The target was a DUF4304 domain-containing protein from Streptomyces, possibly a single domain of it, and its binding site was a surface formed mostly by helices and loops.

Target sequence: MKELSDFLKEFVTPKLKPLGFRKKGQLYRLDGDSGDVAFISFAPMRIDPCAVVFHVSCLFVPEPYWQFLNRQYMVAGVPEVNQSGALASYSLMPPDSAAHDPASWGVDRTRWAFGDRNRAEVGKVLGEALVAEVPRIRQLLVRENLLAAIQSPETPSIRRRGALQSELLLMVDDYPREKLQDLLSRIDEDHPFIELFTRWADMRRGLLP

Starting minibinder, 79 residues: MSDREMLEKIKKLFEEVKEDVKKNGASPQTLLRISFLYWMLLNLLEDNKGDPELYKKLEEVKKEVYEVLKEVRKEVRAQ

Folding the sequences together gives this model.
């Protein structure tokens, strides 16, 4: 969508670029020290002919999980998936002044919107909200902090997968072998992915005798 | 590539795995391949909760893939 792309270039890129983000396609990417990656995604929605409506997501792709996905793609021959490969994600909520009109179709207030009259105001608000969010995004690029958020009862929606699966995939390089073996033993042997997890952990850490 | 295009590619790969199992029998490699297709379908379902038409198509394919996964796993474990 050209209107959203122009808006992001004007109001978002100047704020995020000095903070270390690079625009990659429709995403803003921040690299961590260990090859872990965060994205800020702006997803347009065609639900109002009079406004540009979009959703803002923060997504986290730790390097070991990224490698798990890439290795499995090579084995399975399925094309590489970009931002849908996030291990964890959350929405950045608009304030009321930048939110899509409540008279629209949902109670979900995660939708940002602008029209001609408020474009600059929404742009300023979004830029400030993104700058304010960057410290948390940087914290979640540290694996121990991301694990704590995934495991927290206060942030149950950040996790895209089960807690044990997420812990294994996130910490496969950082845990001692004995802890990885214990973690694998706690996953149901009939779990649909137990063979994938076992093979991956063994390939990364040499767990089989 | 769109998620609808990804689903069509997953369906094609699924048919290839089923043909391989029919010709050559189940193997640890075919188990890993079908398991990965199932993982991808779960990711697509998570990403498309807001698209009821696509979500329904994804669930239909997921169900079929899971049944084959169970059969392939049973055969591999019996070896």
């Amino acid at each position: 969508m050209k209107e959203l792309s122009d808006f992001l270039k004007e109001f978002v890129t100047p704020k995020l670029k000095p903070l270390g983000f690079r625009k990659k396609g429709q995403l803003y990417r921040l690299d961590g020290d260990s090859g872990d990656v965060a994205f800020i995604s702006f997803a347009p929605m065609r639900i109002d002919p009079c406004a540009v409506v979009f959703h803002v997501s923060c997504l986290f792709v730790p390097e070991p999980y990224w490698q798990f996905l890439n290795r499995q793609y090579m084995v399975a021959g399925v094309p590489e998936v970009n931002q849908s490969g996030a291990l964890a994600s959350y929405s950045l909520m608009p304030p009321d002044s930048a939110a899509h009109d409540p008279a629209s179709w949902g109670v979900d207030r995660t939708r940002w919107a602008f029209g001609d009259r408020n474009r600059a105001e929404v742009g300023k608000v979004l830029g400030e909200a993104l700058v304010a969010e960057v410290p948390r995004i940087r914290q979640l690029l540290v694996r121990e902090n991301l694990l704590a958020a995934i495991q927290s009862p206060e942030t149950p929606s950040i996790r895209r997968r089960g807690a044990l699966q997420s812990e294994l995939l996130l910490m496969v390089d950082d845990y001692p072998r004995e802890k990885l073996q214990d973690l694998l033993s706690r996953i149901d042997e009939d779990h649909p992915f137990i063979e994938l997890f076992t093979r991956w952990a063994d390939m990364r850490r040499g767990l089989l005798p | 590539m769109s998620d609808r295009e990804m689903l069509e590619k997953i369906k094609k790969l699924f048919e290839e795995v089923k043909e391989d199992v029919k010709k050559n029998g189940a193997s640890p490699q075919t188990l890993l391949r079908i398991s990965f297709l199932y993982w991808m379908l779960l990711n697509l379902l998570e990403d498309n909760k807001g698209d009821p038409e696509l979500y329904k198509k994804l669930e239909e394919v997921k169900k079929e893939v899971y049944e084959v996964l169970k059969e392939v796993r049973k055969e591999v474990r019996a070896q």

The target site combined a largely aromatic patch (Tyr65, Phe68, Phe193, Leu196, Phe197), a basic loop (Arg159 to Arg161) and an acidic stretch (Glu189, Asp190, Glu195). The binder faced it with helices 2 and 3. All structures and outcomes described here were computed, and would need experiments to confirm them. Each round made one or two swaps in the running best binder, initially the starting design.

Round 1 tested Leu32→Tyr + Arg73→Val. Leu32, in helix 2, had rested against target Glu195, Leu196 and Arg199. Arg73, in helix 3, had hydrogen-bonded to the target backbone from Asp190 to Pro192 and formed a salt bridge with Glu195. The pair amounted to a large downgrade in predicted binding and was dropped. No reliable bound structure emerged. Valine cannot replace arginine's long polar reach, and tyrosine may have crowded its neighbours, but the effects were not separated.

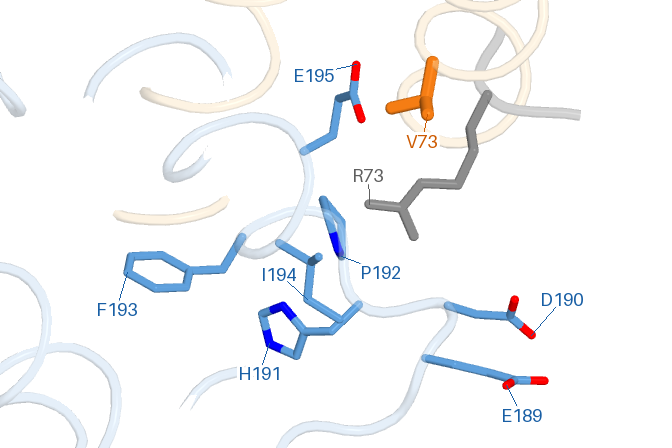
Arg73→Val near target Glu189 to Glu195, with the old side chain in gray, the new one in orange and target residues in blue. The close-ups each come from a single predicted structure, whose polar contacts are dashed; the description keeps to bonds found in a majority of the models.

Round 2 made Leu42→Glu + Asn43→Asp in helix 2, where Leu42 had touched target Phe193 and Asn43 had hydrogen-bonded to target Arg161. The model indicated greatly improved binding, and this variant became the running best. Both new carboxylates formed salt bridges with Arg161, while Glu42 still lay against Phe193. Negative charge beside the basic loop probably helped, although neither swap could be credited alone.

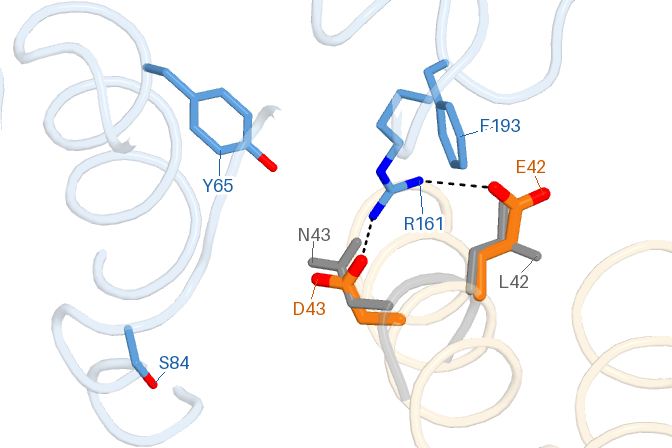
Leu42→Glu + Asn43→Asp with target Tyr65, Ser84, Arg161 and Phe193.

Round 3 tried Trp39→Glu. This helix 2 tryptophan had sat among target Tyr65, Phe68, Leu69, Phe193 and Phe197, and against Arg161. In summary, the prediction was a severe setback, and Trp39 stayed. The variant could not be placed on the target with confidence. A short, charged side chain would likely leave the aromatic pocket unfilled and be costly to remove from water.

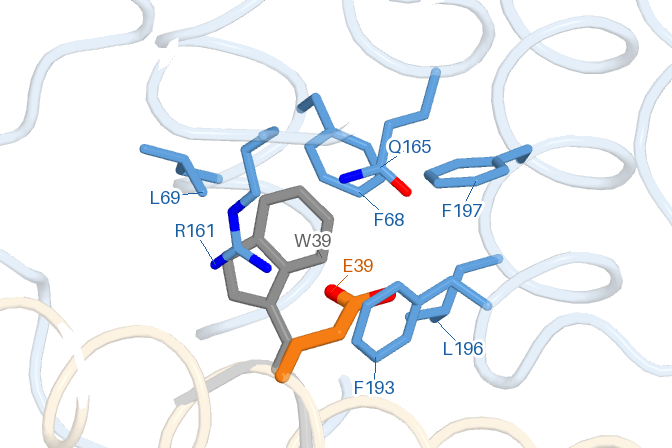
Trp39→Glu, overlaid on the earlier pose, with target Phe68, Arg161, Phe193 and Phe197.

Round 4 combined Leu31→Thr + Leu69→Phe. Binder Leu31, in helix 2, had leaned on target Glu195, and binder Leu69, in helix 3, had grazed target Pro192. This counted as a major downgrade in computed binding and was discarded. Thr31 scarcely reached Glu195, whereas Phe69 settled against Pro192 and binder Arg73 gained polar contacts. The shorter side chain at 31 or the bulk at 69 may have been costly, but the contacts did not explain so large a fall.

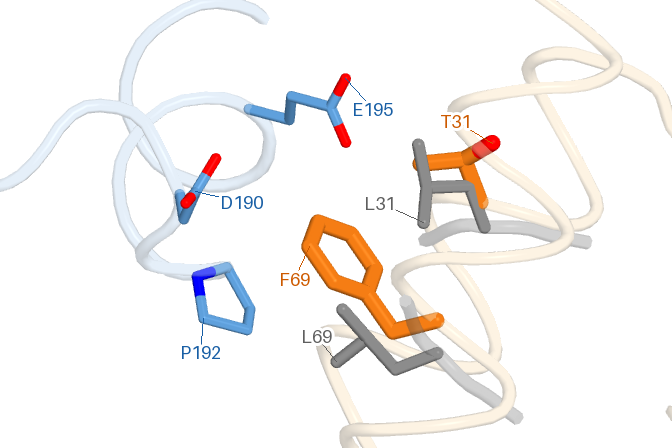
Leu31→Thr + Leu69→Phe with target Asp190, Pro192 and Glu195.

Round 5 introduced Trp39→Arg + Arg77→Ile. Trp39 had filled the aromatic pocket, while Arg77, in helix 3, had paired with target Asp190 and Glu195 and hydrogen-bonded to the Glu189 backbone. Model output pointed to severely impaired binding, so neither swap was kept. The binder's placement became uncertain. Plausibly, arginine at 39 put a positive charge in a hydrophobic pocket beside target Arg161, while isoleucine had nothing to offer the acidic stretch.

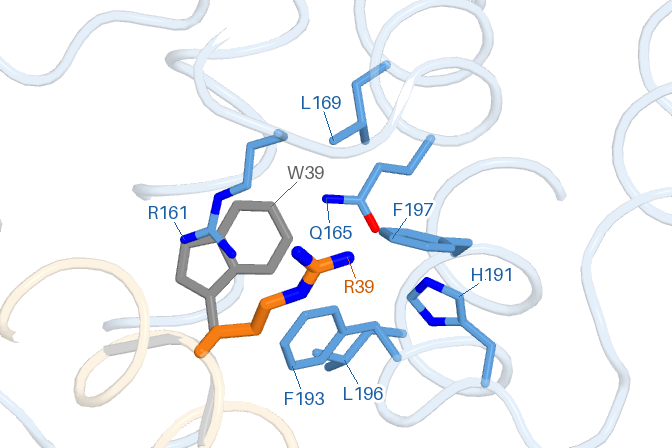
Trp39→Arg, overlaid on the earlier pose, with target Arg161, Leu169, Phe193 and Phe197.

Round 6 shortened two side chains with Leu32→Ala + Glu42→Asp. Leu32 had covered target Glu195, Leu196 and Arg199, and Glu42 had engaged target Arg161 and Phe193. The predicted result was a setback, and the running best stood. Ala32 made only glancing contacts, and Asp42 kept the salt bridge but left Phe193. Because the charge was preserved, reduced packing seemed the likelier cause.

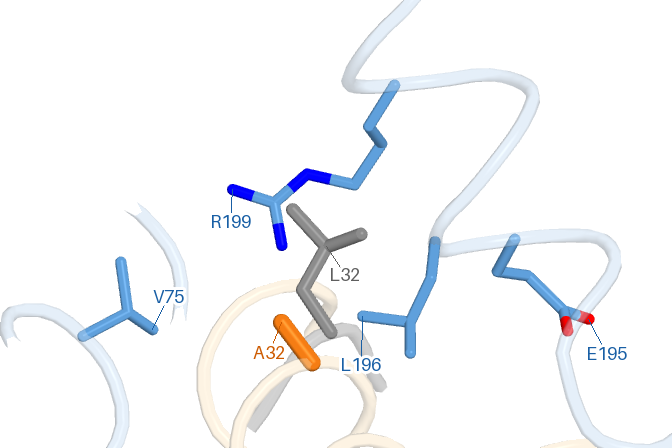
Leu32→Ala with target Val75, Glu195, Leu196 and Arg199.

Round 7 examined Pro28→Met near the start of helix 2, where proline had made no lasting contact with the target. The swap was an upgrade to predicted binding and was carried forward. Met28 lay against target Glu195 and Arg199. Its long, flexible side chain probably extended the interface by reaching the hydrocarbon portions of these charged residues.

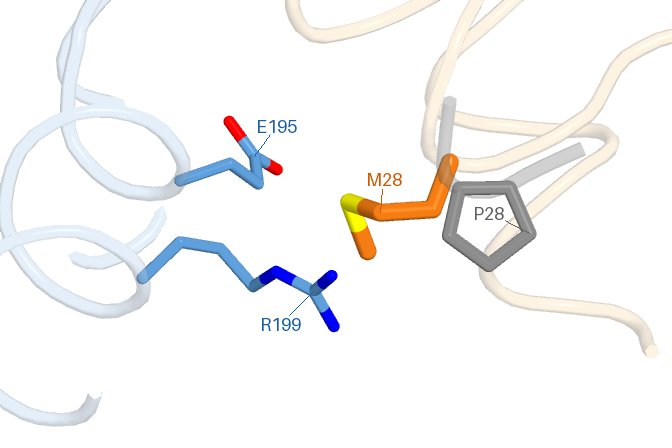
Pro28→Met with target Glu195 and Arg199.

Round 8 applied Arg33→Phe + Phe36→Glu in helix 2. Arg33 had touched target Val75, and Phe36 had nestled among target Leu69, Gln72, Tyr73, Ala76 and Leu196. The model returned much weaker binding, and the pair was rejected. Phe33 found no steady partner, Glu36 retained only Leu196, and binder Trp39 and Glu42 lost their polar links to target Arg161. A charge on this mostly nonpolar surface may have unsettled the helix, though the swap at 33 could have contributed.

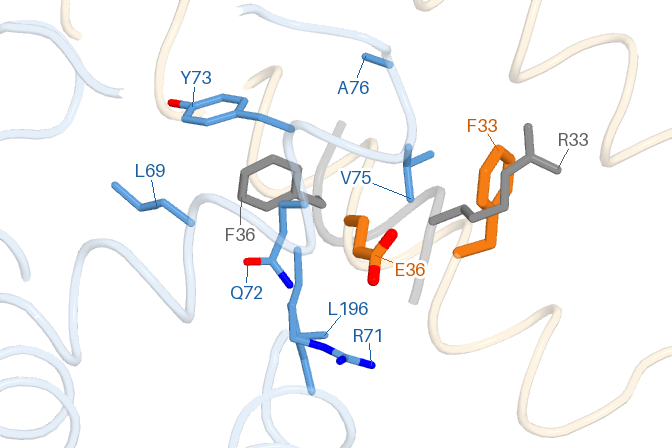
Arg33→Phe + Phe36→Glu with target Leu69, Gln72, Tyr73, Val75, Ala76 and Leu196.

Round 9 tested Leu32→Asn + Arg73→Val. Leu32 had adjoined target Glu195, Leu196 and Arg199, and Arg73 had held Glu195 and the target backbone from Asp190 to Pro192. Overall, this was a large computed setback and was not retained. No dependable pose was found. Arg73→Val was shared with round 1, which cast suspicion on it, but both variants had also given up Leu32.

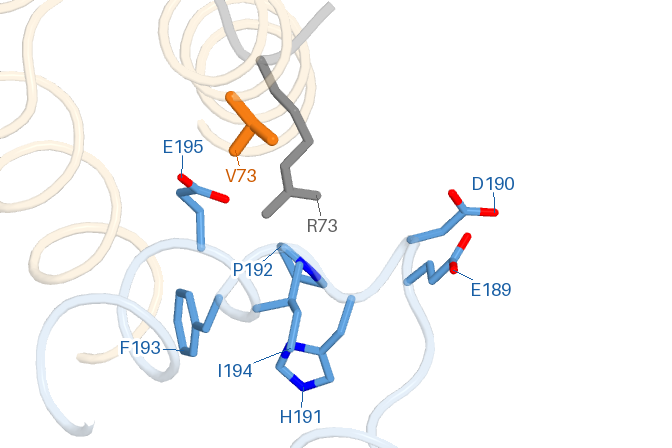
Arg73→Val with target Asp190, His191, Pro192 and Glu195.

Round 10 exchanged one aromatic for another, Trp39→Tyr. The tryptophan had contacted target Tyr65, Phe68, Leu69, Arg161, Leu169, Phe193 and Phe197. The swap was roughly neutral for predicted binding, and Trp39 remained. Tyr39 missed both leucines but kept the aromatic contacts and hydrogen-bonded to Tyr65 and Arg161. Set beside the glutamate and arginine variants, this suggested that the pocket needed a large ring more than tryptophan specifically.

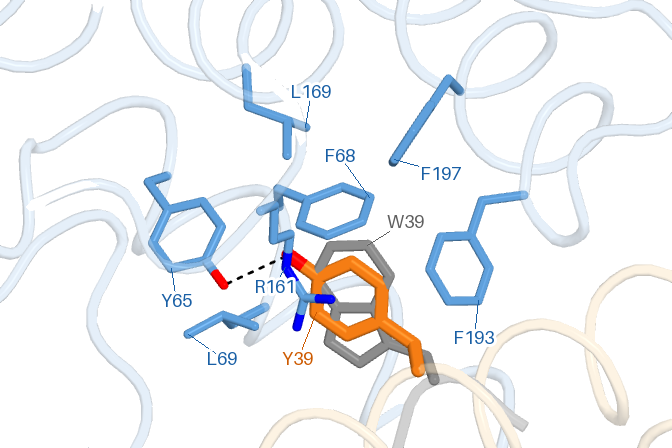
Trp39→Tyr with target Tyr65, Phe68, Arg161, Phe193 and Phe197.

Round 11 paired Leu31→Arg + Asp47→Tyr, toward opposite ends of helix 2. Leu31 had met target Glu195, and Asp47 had formed a salt bridge with target Arg160. Modelled binding was sharply impaired, and the variant was set aside. Arg31 touched Glu195 without forming a salt bridge, while Tyr47 contacted target Gly85 instead of Arg160. Binder Met28, Phe36 and Trp39 also lost contacts as others appeared, so the bulkier residues may have shifted the whole helix.

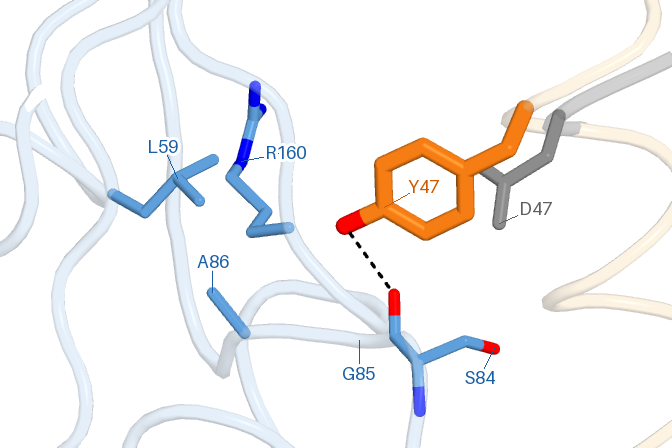
Asp47→Tyr with target Ser84, Gly85, Ala86 and Arg160.

Round 12 made Met40→Tyr + Asp43→Trp in helix 2. Met40 had lain against target Tyr73 and Val78, and Asp43 had bridged target Arg160 and Arg161. The net prediction was a setback, so both swaps were dropped. Tyr40 kept the same partners, but Trp43 traded the salt bridges for packing against target Ser84, Gly85 and Arg161, and binder Glu42 lost its bridge too. Poorer charge pairing with the basic loop was the likely cost.

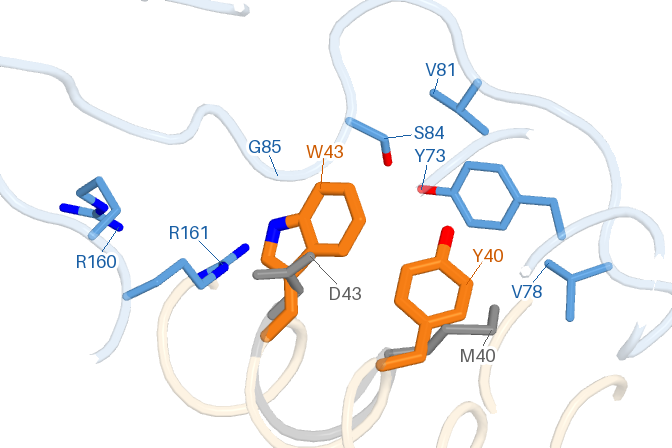
Met40→Tyr + Asp43→Trp with target Tyr73, Val78, Ser84, Gly85, Arg160 and Arg161.

Round 13 introduced Leu13→Pro + Asp47→Pro. Leu13, in helix 1, had touched target Val78, and Asp47 had paired with target Arg160. The two were essentially neutral for computed binding and were not adopted. Pro13 still reached Val78, but both Pro47 and binder Asp43 were left without a bridge to Arg160. Those bridges therefore appeared dispensable. Proline usually disrupts helices, and the contacts did not explain why it was tolerated here.

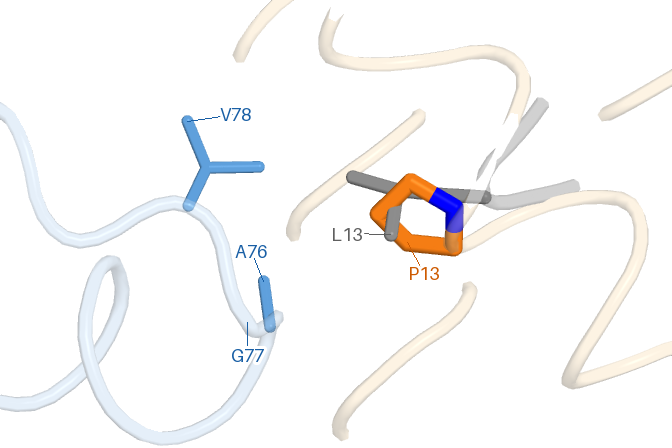
Leu13→Pro with target Ala76, Gly77 and Val78.

Round 14 tried Glu46→Tyr + Lys62→Ala. Glu46, in helix 2, had only brushed target Arg160, and Lys62, in helix 3, had lacked a steady target partner. The model reported improved binding, and both swaps joined the running best. Tyr46 lay against Arg160, while Ala62 stayed out of the interface. An aromatic ring suits arginine's flat, charged group, which may explain the gain, although alanine could also have stabilised its helix.

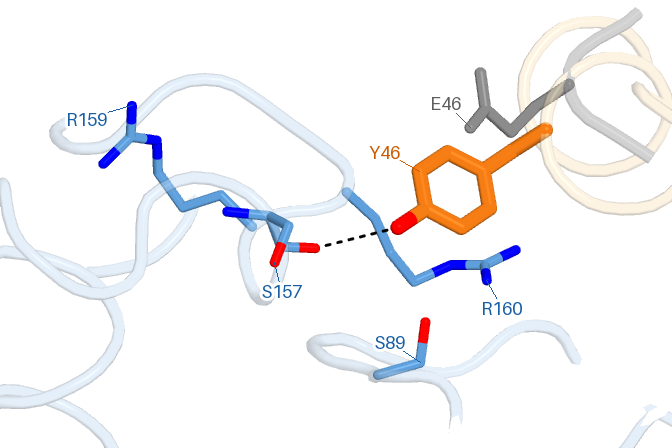
Glu46→Tyr with target Ser89, Ser157, Arg159 and Arg160.

Round 15 examined Glu42→Phe, replacing a residue that had bridged to target Arg161 and touched target Phe193. In sum, the predicted change was neutral, and Glu42 stayed. Phe42 kept the Phe193 contact without the salt bridge, and binder Trp39 additionally reached target Leu196. Nonpolar packing may have offset the lost charge, especially with binder Asp43 still available to Arg161.

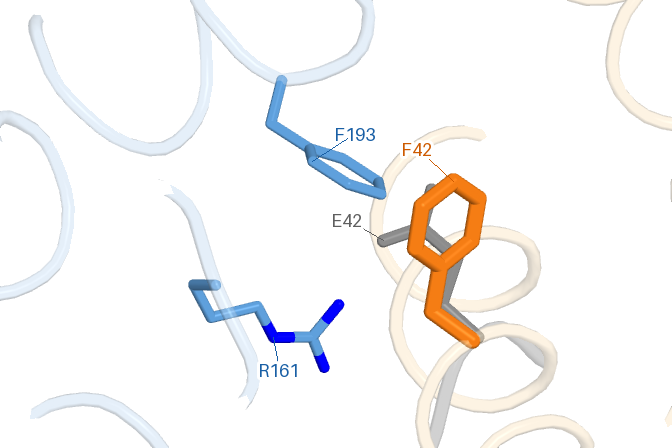
Glu42→Phe with target Arg161 and Phe193.

Round 16 combined Glu42→Asp + Tyr46→Leu. Glu42 had engaged target Arg161 and Phe193, and Tyr46 had flanked target Arg160. The pair made little difference to expected binding, and the running best was unchanged. Both new residues preserved those interactions, suggesting that position 46 did not require a ring. The tolerance of Asp42 also pointed to Leu32→Ala as the likelier liability in round 6, albeit in a different background.

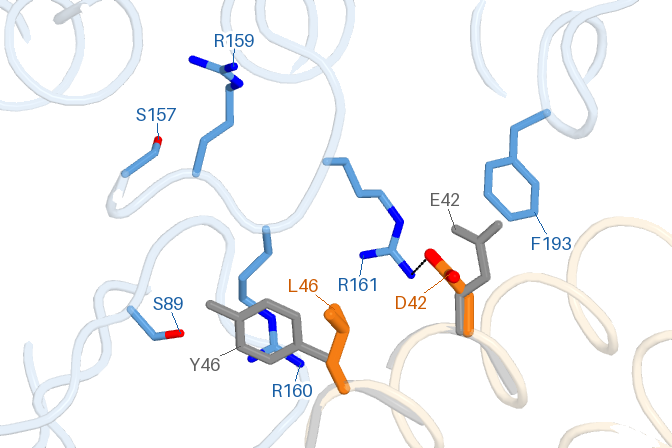
Glu42→Asp + Tyr46→Leu with target Arg159, Arg160, Arg161 and Phe193.

Round 17 tested Met1→Ser at the binder's N-terminus, where methionine had skimmed target Gln83. Model output showed essentially unaltered binding, and Met1 was retained. Ser1 made no persistent contact, so this end of the chain probably contributed little.

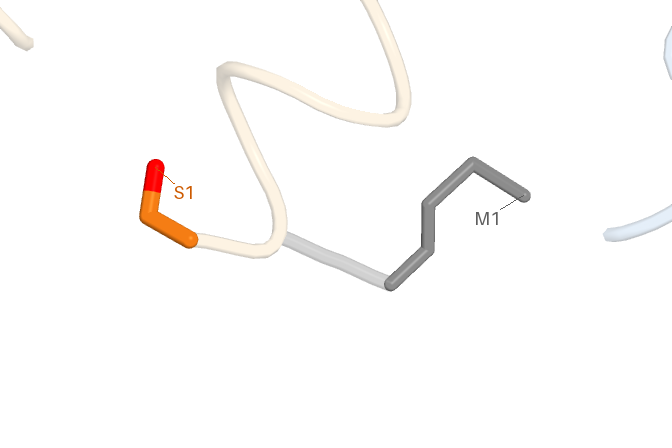
Met1→Ser, with the old binder overlaid on the new pose and no target residue close enough to draw.

Round 18 applied Met28→Val + Phe36→Ser. Met28 had reached target Glu195 and Arg199, and Phe36 had covered target Leu69, Gln72, Tyr73 and Ala76. On balance, the computed change was neutral, and neither swap was taken forward. Val28 lost touch with the target, but Ser36 hydrogen-bonded to target Gln72 and touched Val75 and Ala76. Binder Met6, Leu37 and Trp39 gained contacts as well, which may have compensated for the smaller side chains.

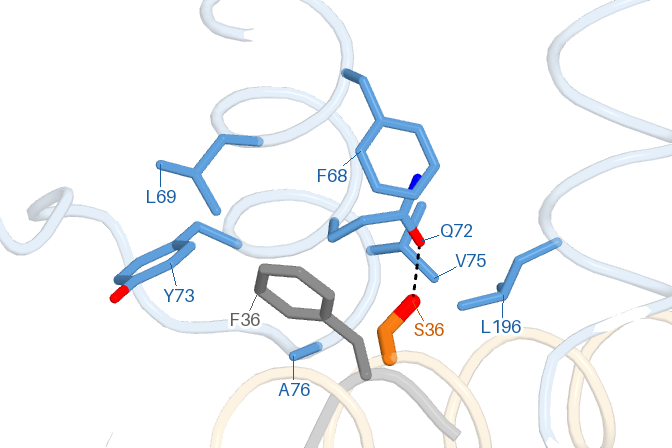
Phe36→Ser with target Leu69, Gln72, Tyr73, Val75 and Ala76.

The best design overall was the round 14 variant, which carried Pro28→Met + Leu42→Glu + Asn43→Asp + Glu46→Tyr + Lys62→Ala. Its predicted binding ranked far above that of the start, and its interface was modelled with confidence.

Final sequence: MSDREMLEKIKKLFEEVKEDVKKNGASMQTLLRISFLYWMLEDLLYDNKGDPELYKKLEEVAKEVYEVLKEVRKEVRAQ

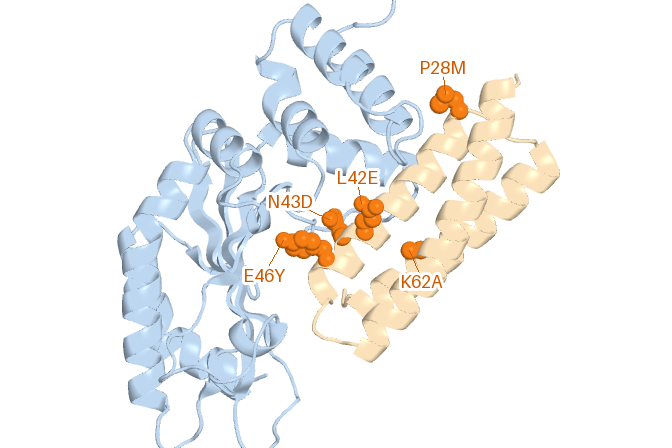
The whole final complex, with the target in pale blue, the binder in pale orange and side chains that differ from the start as orange spheres.

Taken together, the predictions favoured a binder whose helix 2 placed a large aromatic residue at position 39, tryptophan or tyrosine, in the pocket formed by target Tyr65, Phe68, Phe193 and Phe197. Beside the basic loop, they favoured negative charge directed at target Arg161. The largest gain came from acids at binder positions 42 and 43 together, although with Asp43 present, position 42 accepted glutamate, aspartate or phenylalanine. Tyrosine or leucine at binder position 46 suited target Arg160.

At the other end of the site, the predictions favoured long nonpolar side chains, binder Met28, Leu31 and Leu32, against the target helix bearing Glu195, Leu196 and Arg199. They also favoured keeping binder Arg73 and Arg77 against the acidic stretch, though the evidence for these leucines and arginines came only from paired swaps. Binder positions 1, 13 and 47 tolerated at least some change, and position 36 accepted serine alongside Val28. The clearest thing to avoid was a charged residue at binder position 39. Paired swaps also argued against glutamate at 36, a bulky aromatic at 43, small or polar replacements at 31 and 32, and short hydrophobic residues in place of Arg73 or Arg77.